User: The target is a phage tail assembly protein from Enterobacteriaceae: MNKENVVTLDKPVVRGEQIIDQVTLMKPTAGTLRGVSLAAVANAEVDALIKVLPRMTAPMLTEQELAALELPDLVALAGKVVGFLSPSSAQ
The starting minibinder is: SISAAEVAAAVRIILRRADGEEAVRYIRKIIRKILEEIEDPELQIEKLEVILEFLEALEYEDEEEEEIYQELIEEVEELIEEREEAQ

Here is the predicted structure of the unmutated complex.
């Protein structure tokens, strides 16, 4: 099982009685980025991230939940997104 | 290890969503990650320079904010200089 695409949230997302403390990021396709500037996503612009992350998270995080994330959690998710877009990012 | 693109993403988000001391605290965590995960001084310099570019582009609202970020700028500049001399 590949744990490199899993983010453990410092502050879990609470959705009614459900508590989401881990999110798996799925590799984006061209469809994932449809209607969103690739440059904006690659530059980690927050508005662009909030639009693509619902399409890339399991369980799905809504735009509202993403907008309410604490900073370290948002940074962790953004790093995974940017990592998918930059094959040479291993260095 | 953390890439230049990941560093840029982190710093952009931090500066957008945090201010002053909180922003500096988070940026120092990114710096620590760079130094711990990367062994090659040239690659460390590359990532530190990304941080420096963001910090040097800041516009300050007052002297207190300027002082906080200028201390961090000096810290980053010293880290880069040390790595340049080690090569």
């Amino acid at each position: 099982m590949n744990k490199e695409n899993v983010v453990t949230l410092d502050k879990p997302v609470v959705r009614g009685e459900q508590i989401i403390d881990q999110v798996t990021l799925m590799k984006p396709t061209a469809g994932t980025l449809r209607g969103v500037s690739l440059a904006a996503v690659a530059n980690a612009e927050v508005d662009a991230l909030i639009k693509v992350l619902p399409r890339m998270t399991a369980p799905m995080l809504t735009e509202q939940e993403l907008a309410a994330l604490e900073l370290p959690d948002l940074v962790a998710l953004a790093g995974k997104v940017v990592g998918f877009l930059s094959p040479s990012s291993a260095q | 290890s953390i890439s230049a693109a990941e560093v840029a993403a982190a710093v952009r988000i931090i500066l957008r969503r945090a201010d002053g001391e909180e922003a500096v605290r988070y940026i120092r965590k990114i710096i620590r990650k760079i130094l711990e995960e990367i062994e090659d001084p040239e690659l460390q310099i590359e990532k530190l320079e990304v941080i420096l570019e963001f910090l040097e582009a800041l516009e300050y609202e007052d002297e207190e904010e300027e002082e906080i970020y200028q201390e961090l700028i000096e810290e980053v500049e010293e880290l880069i200089e040390e790595r340049e001399e080690a090569q």
Where do they meet?

Reply: The binder's first helix lies on a largely nonpolar target patch around Ala44, Leu71, Leu74 and Val75, while its second reaches Leu71 and Pro72. Structures and outcomes alike are computed, not measured, with effects judged by comparing modelled interfaces. Each candidate mutates the incumbent, the best binder so far, and is compared with it.

User: What does p.Ala5Leu + p.Leu43Ile + p.Lys47Thr do?

Reply: Ala5 grazes target Val82 and Ser86; the other two, in the binder's third helix, lack stable target contacts. The predicted effect is negative, with no reliable binding arrangement. Leucine might crowd the interface's edge.

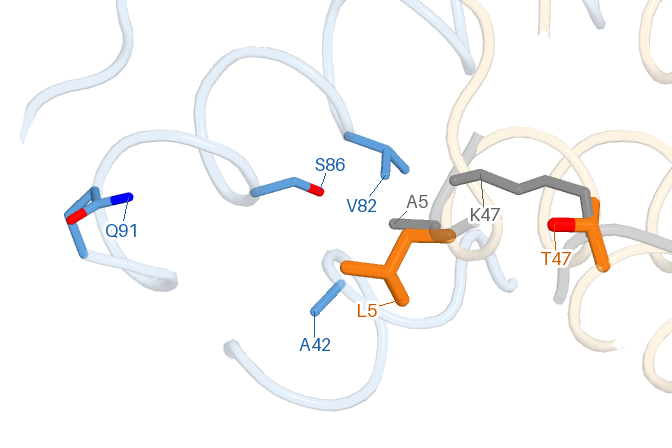
Mutations p.Ala5Leu + p.Lys47Thr with target Val82 and Ser86, showing old side chains gray, new ones orange and target residues blue. Here and below, any dashes link polar atoms that lie close in one sampled model; a bond that most other predictions lack is treated as absent in the text.

User: And p.Ile13Ser?

Reply: Ile13, in the first helix, rests against target Ala44, Leu74 and Val75. Serine is predicted to be severely damaging. The binder's placement becomes uncertain, probably because a small polar group covers this greasy patch poorly.

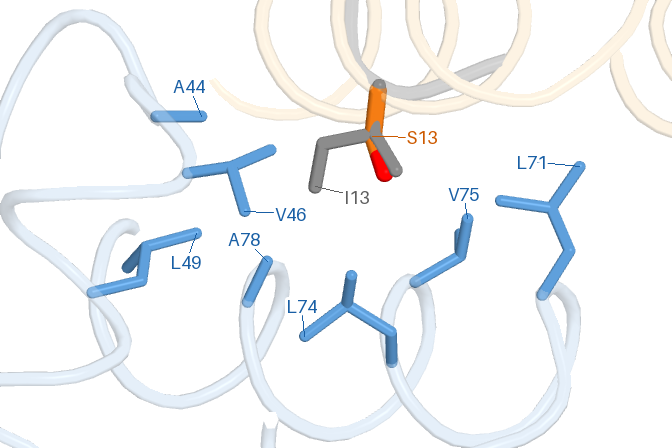
Mutation p.Ile13Ser, overlaid on the incumbent's pose, near target Ala44, Leu74 and Val75.

User: What about p.Ala9Arg?

Reply: Ala9, a turn earlier, brushes target Ala44 and Val82. The calculation strongly disfavors arginine. No convincing complex forms, suggesting little room for a long, charged side chain.

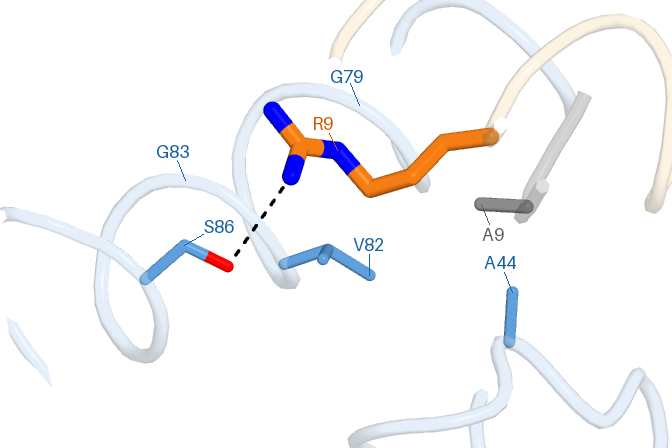
Mutation p.Ala9Arg near target Ala44 and Val82.

User: How does p.Ile13Val + p.Val24Ala + p.Tyr26Gln fare?

Reply: Ile13 contacts target Ala44, Leu74 and Val75. In the second helix, Tyr26 meets target Leu71 and Pro72, while Val24 has no steady partner. The set is predicted to be tolerated, without displacing the incumbent. Val13 trades target Ala44 for Val46, and Gln26 loses Pro72. Binder Ile14 gains target Val75 and binder Arg16 gains target Val46, perhaps compensating.

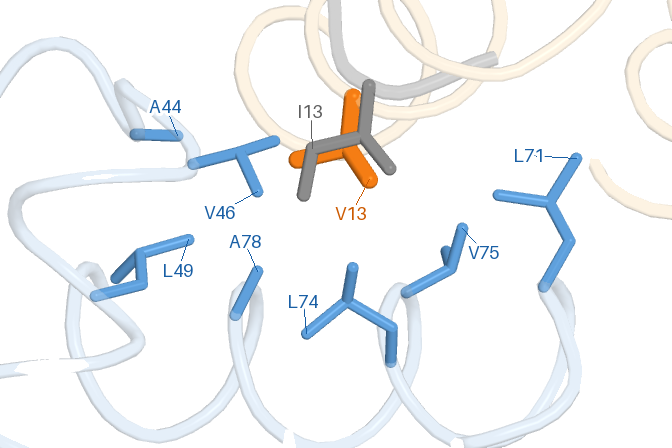
Mutation p.Ile13Val near target Val46, Leu74 and Val75.

User: And p.Ile14Ser?

Reply: Ile14 leans on target Leu71. The change is computed to be highly unfavorable. Docking becomes unreliable, plausibly because serine lacks the nonpolar bulk to cover that leucine.

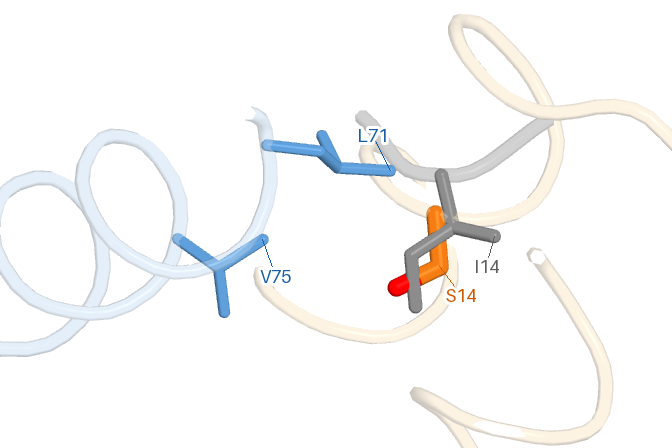
Mutation p.Ile14Ser near target Leu71 and Val75.

User: What about p.Ser3Gly + p.Glu6Pro + p.Ile14Gln?

Reply: Loop residue Ser3 has no lasting contact, Glu6 skims target Gly79, Val82 and Gly83, and Ile14 meets target Leu71. The predicted effect is strongly negative, leaving no trustworthy arrangement. Proline may disturb the helix, and position 14 again turns polar.

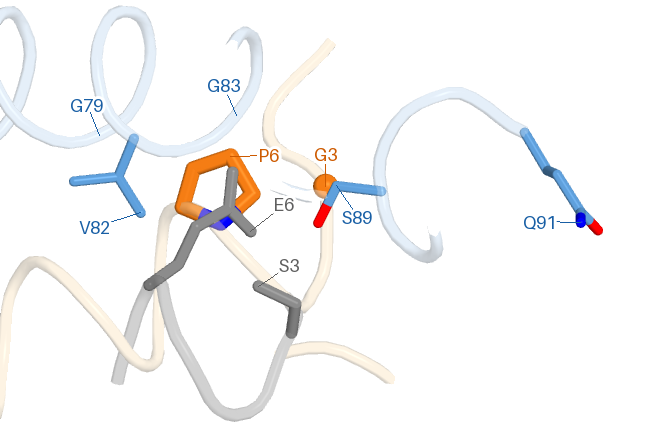
Mutations p.Ser3Gly + p.Glu6Pro with target Gly79, Val82 and Gly83.

User: And p.Ile2Gln?

Reply: Ile2, in the opening loop, has no steady target contact. Glutamine is predicted to be tolerated, but is not kept. It finds no partner either, which probably explains the indifference.

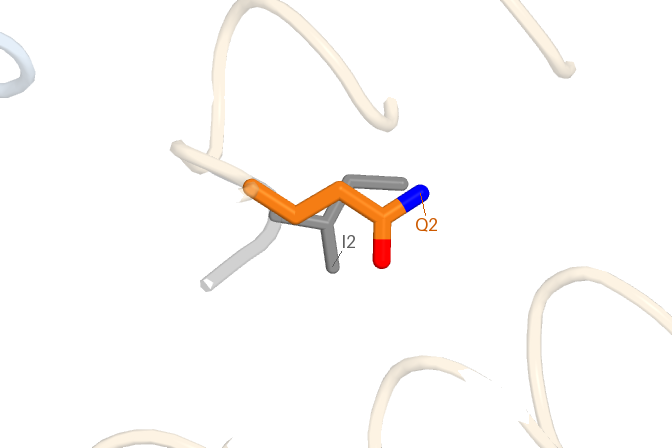
Mutation p.Ile2Gln, with no target residue close enough to draw.

User: What does p.Glu6Lys + p.Ala9Lys + p.Leu43Phe do?

Reply: Glu6 and Ala9 lightly touch the target around Val82; Leu43 is off the interface. This is predicted to weaken binding greatly, and the complex is poorly defined. Lysine at 9 may be obstructive like arginine, though its effect is not isolated.

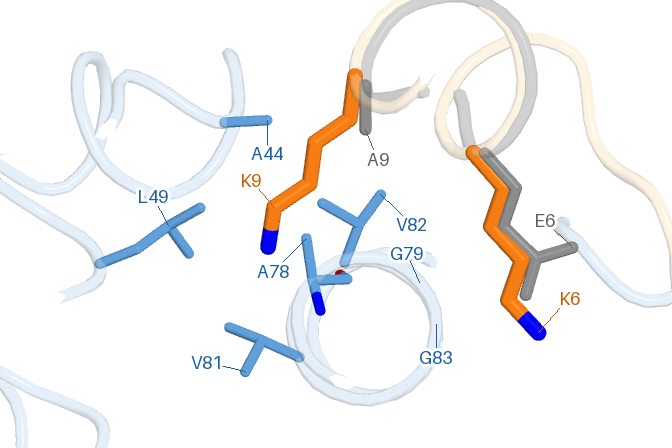
Mutations p.Glu6Lys + p.Ala9Lys, overlaid on the incumbent's pose, near target Gly79 and Val82.

User: And p.Ala4Arg + p.Ile13Val + p.Gln44Arg?

Reply: Ile13 sits against target Ala44, Leu74 and Val75; binder Ala4 and Gln44 lack steady contacts. The combination is predicted to strengthen binding greatly and becomes the incumbent. Val13 again swaps target Ala44 for Val46, which binder Arg16 also reaches. Neither new arginine engages the target, and Val13 appeared in a neutral candidate, so the contacts do not explain the size of the gain.

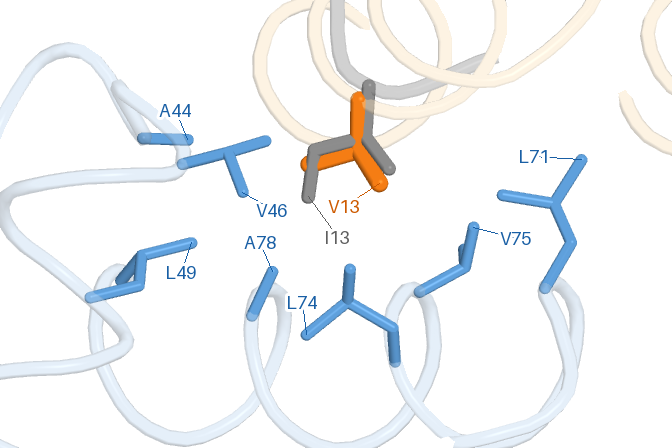
Mutation p.Ile13Val among target Ala44, Val46, Leu74 and Val75.

User: How about p.Ala5Gly + p.Val13Leu + p.Tyr26Phe?

Reply: Ala5 grazes target Val82 and Ser86, Val13 fits against target Val46, Leu74 and Val75, and Tyr26 covers target Leu71 and Pro72. These mutations are heavily disfavored by the calculation. No dependable placement emerges; leucine's shape may fit poorly, or glycine may loosen the helix.

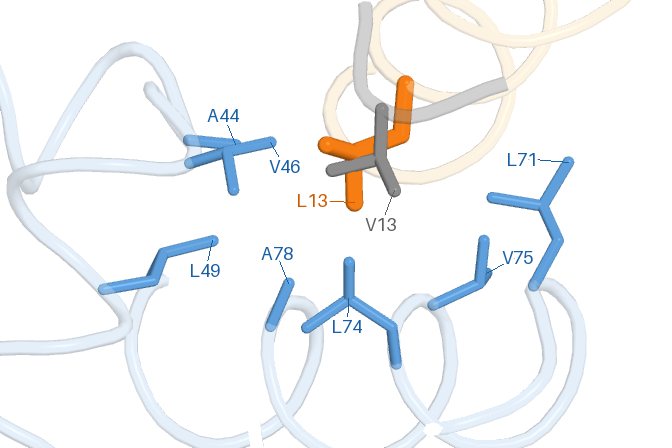
Mutation p.Val13Leu near target Val46, Leu74 and Val75.

User: And p.Arg17Leu?

Reply: Arg17, ending the first helix, lies along target Val46, Leu71 and Leu74. Leucine is computed to be unfavorable. It misses Leu74, and binder Arg12 and Val13 lose target Glu45 and Val46 respectively, although binder Glu6 gains target Gly79. Reach seems to matter more than added hydrophobicity.

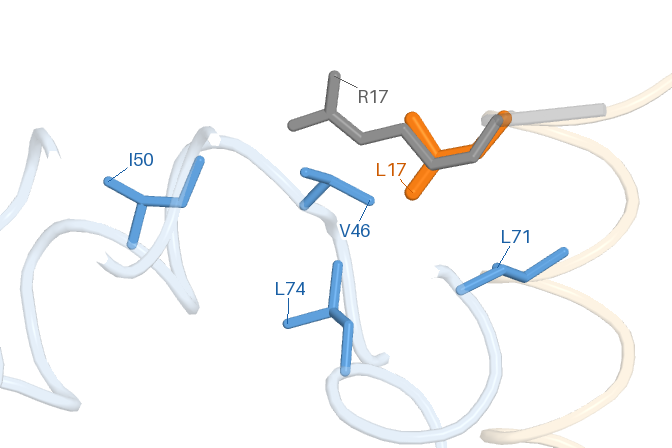
Mutation p.Arg17Leu near target Val46, Leu71 and Leu74.

User: What about p.Ser3Gly + p.Arg16Ile + p.Ala18Gln?

Reply: Arg16 contacts target Val46 and forms a salt bridge with Asp47; loop residues Ser3 and Ala18 brush target Ala90 and Leu71 respectively. The trio is predicted to be very damaging, with no settled arrangement. Losing a polar side chain at 16 may contribute.

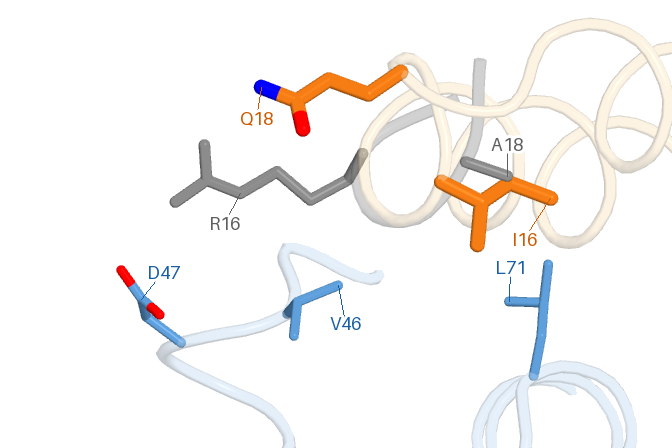
Mutations p.Arg16Ile + p.Ala18Gln, overlaid on the incumbent's pose, near target Val46, Asp47 and Leu71.

User: And p.Ala9Ile + p.Arg12Glu + p.Ile14Leu?

Reply: Ala9 meets target Val82, and Ile14 target Leu71. Arg12 touches target Asn43 and Glu45, hydrogen-bonding to the former's backbone. The predicted effect is sharply negative, and docking is uncertain. Repulsion between the new glutamate and target Glu45 is one possible cause.

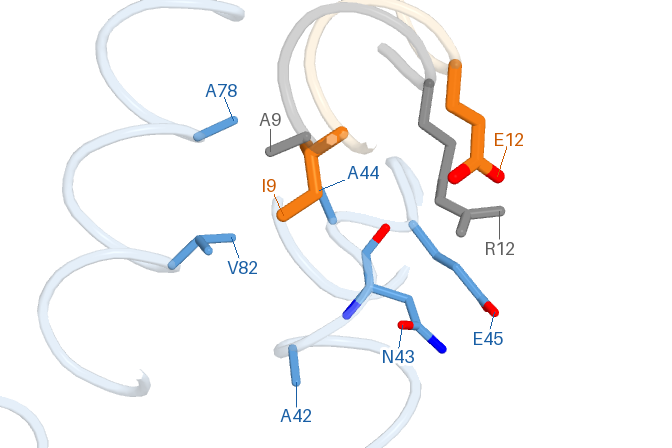
Mutations p.Ala9Ile + p.Arg12Glu, overlaid on the incumbent's pose, near target Asn43, Glu45 and Val82.

User: How does p.Ala9Ile + p.Val13Met + p.Tyr26Val fare?

Reply: Ala9 touches target Val82, Val13 the central nonpolar patch, and Tyr26 target Leu71 and Pro72. The calculation strongly disfavors this candidate. Ile9 keeps its partner, Met13 exchanges target Val46 for Ala44 and Ala78, and Val26 loses target Leu71. Binder Glu6 gains packing, but Arg12 and Arg16 lose theirs, suggesting that added bulk shifts the helix.

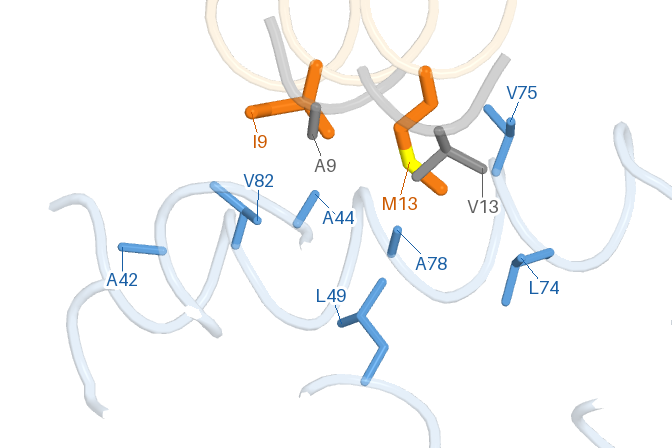
Mutations p.Ala9Ile + p.Val13Met near target Ala44, Ala78 and Val82.

User: And p.Arg16Gln?

Reply: Arg16 rests on target Val46 and pairs with Asp47. Glutamine is predicted to be advantageous and joins the incumbent. It hydrogen-bonds to the backbone of target Ala44 and Val46 and lies against Glu45 and Val46. The amide's bonds apparently outweigh losing the salt bridge, along with binder Arg12's hydrogen bond and its contact with target Glu45.

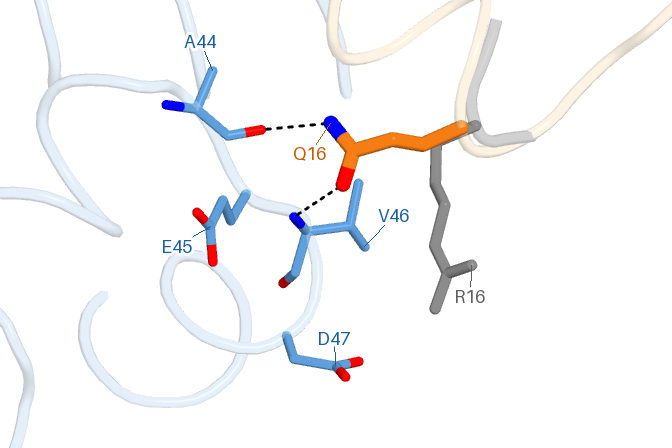
Mutation p.Arg16Gln near target Ala44, Glu45, Val46 and Asp47.

User: What about p.Arg12Ile?

Reply: Arg12 now lies against target Asn43 and Ala44. Isoleucine is predicted to weaken binding greatly. It keeps both partners, so the contacts leave this unexplained.

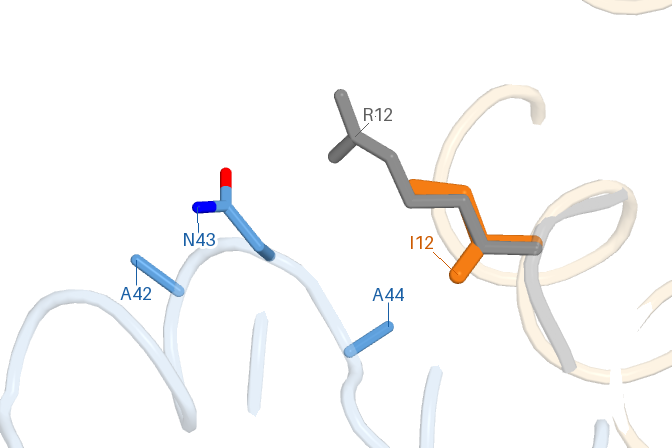
Mutation p.Arg12Ile near target Asn43 and Ala44.

User: And p.Glu6Ser + p.Ile14Val + p.Arg17Lys?

Reply: Glu6 meets target Gly79, and Ile14 skims target Leu71 and Val75. Arg17 spans target Val46, Leu71 and Leu74 and hydrogen-bonds to Ala67's backbone. The set is computed to be very unfavorable. Val14 retains its light contacts, but Ser6 disengages, Lys17 loses target Leu74 and Ala67, and binder Val13 loses target Val46. Shorter side chains may simply fail to reach.

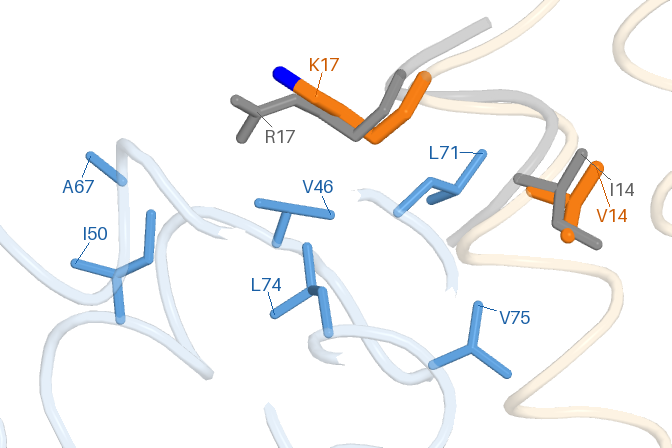
Mutations p.Ile14Val + p.Arg17Lys near target Ala67, Leu71 and Leu74.

User: What does p.Lys29Arg do?

Reply: Lys29, in the second helix, has no lasting target contact. The predicted effect is neutral, so the incumbent stays. Arginine only grazes target Pro72, probably too lightly to matter.

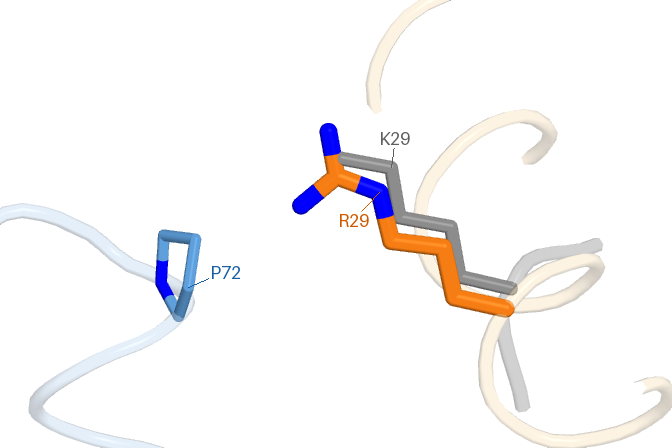
Mutation p.Lys29Arg near target Pro72.

User: Which design comes out best?

Reply: The one carrying p.Ala4Arg + p.Ile13Val + p.Arg16Gln + p.Gln44Arg is strongly favored over the start, with a confidently predicted interface: SISRAEVAAAVRVILQRADGEEAVRYIRKIIRKILEEIEDPELRIEKLEVILEFLEALEYEDEEEEEIYQELIEEVEELIEEREEAQ

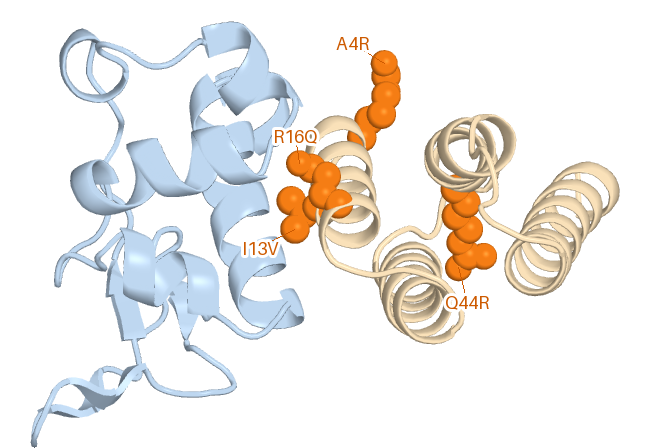
The final complex, with target pale blue, binder pale orange and side chains that differ from the start as orange spheres.

User: What does this target want from a binder?

Reply: The predictions favor a helix with a compact nonpolar face: alanine at 9 against target Val82, and valine at 13 against target Val46, Leu74 and Val75. Isoleucine at 14 and tyrosine at 26 flank target Leu71, although glutamine at 26 is tolerated in one combination.

Around that face, they favor long polar side chains: glutamine at 16 bonding to the backbone of target Ala44 and Val46, arginine at 17 reaching across the patch to target Ala67, and arginine at 12 beside target Asn43. Binder Glu6 rests on target Gly79, but is never changed alone.

They disfavor serine at 13 or 14, arginine at 9, and branched nonpolar replacements for the arginines at 12 and 17. Other bulky residues at 9, and leucine or methionine at 13, also look best avoided, though that evidence comes only from combined mutations.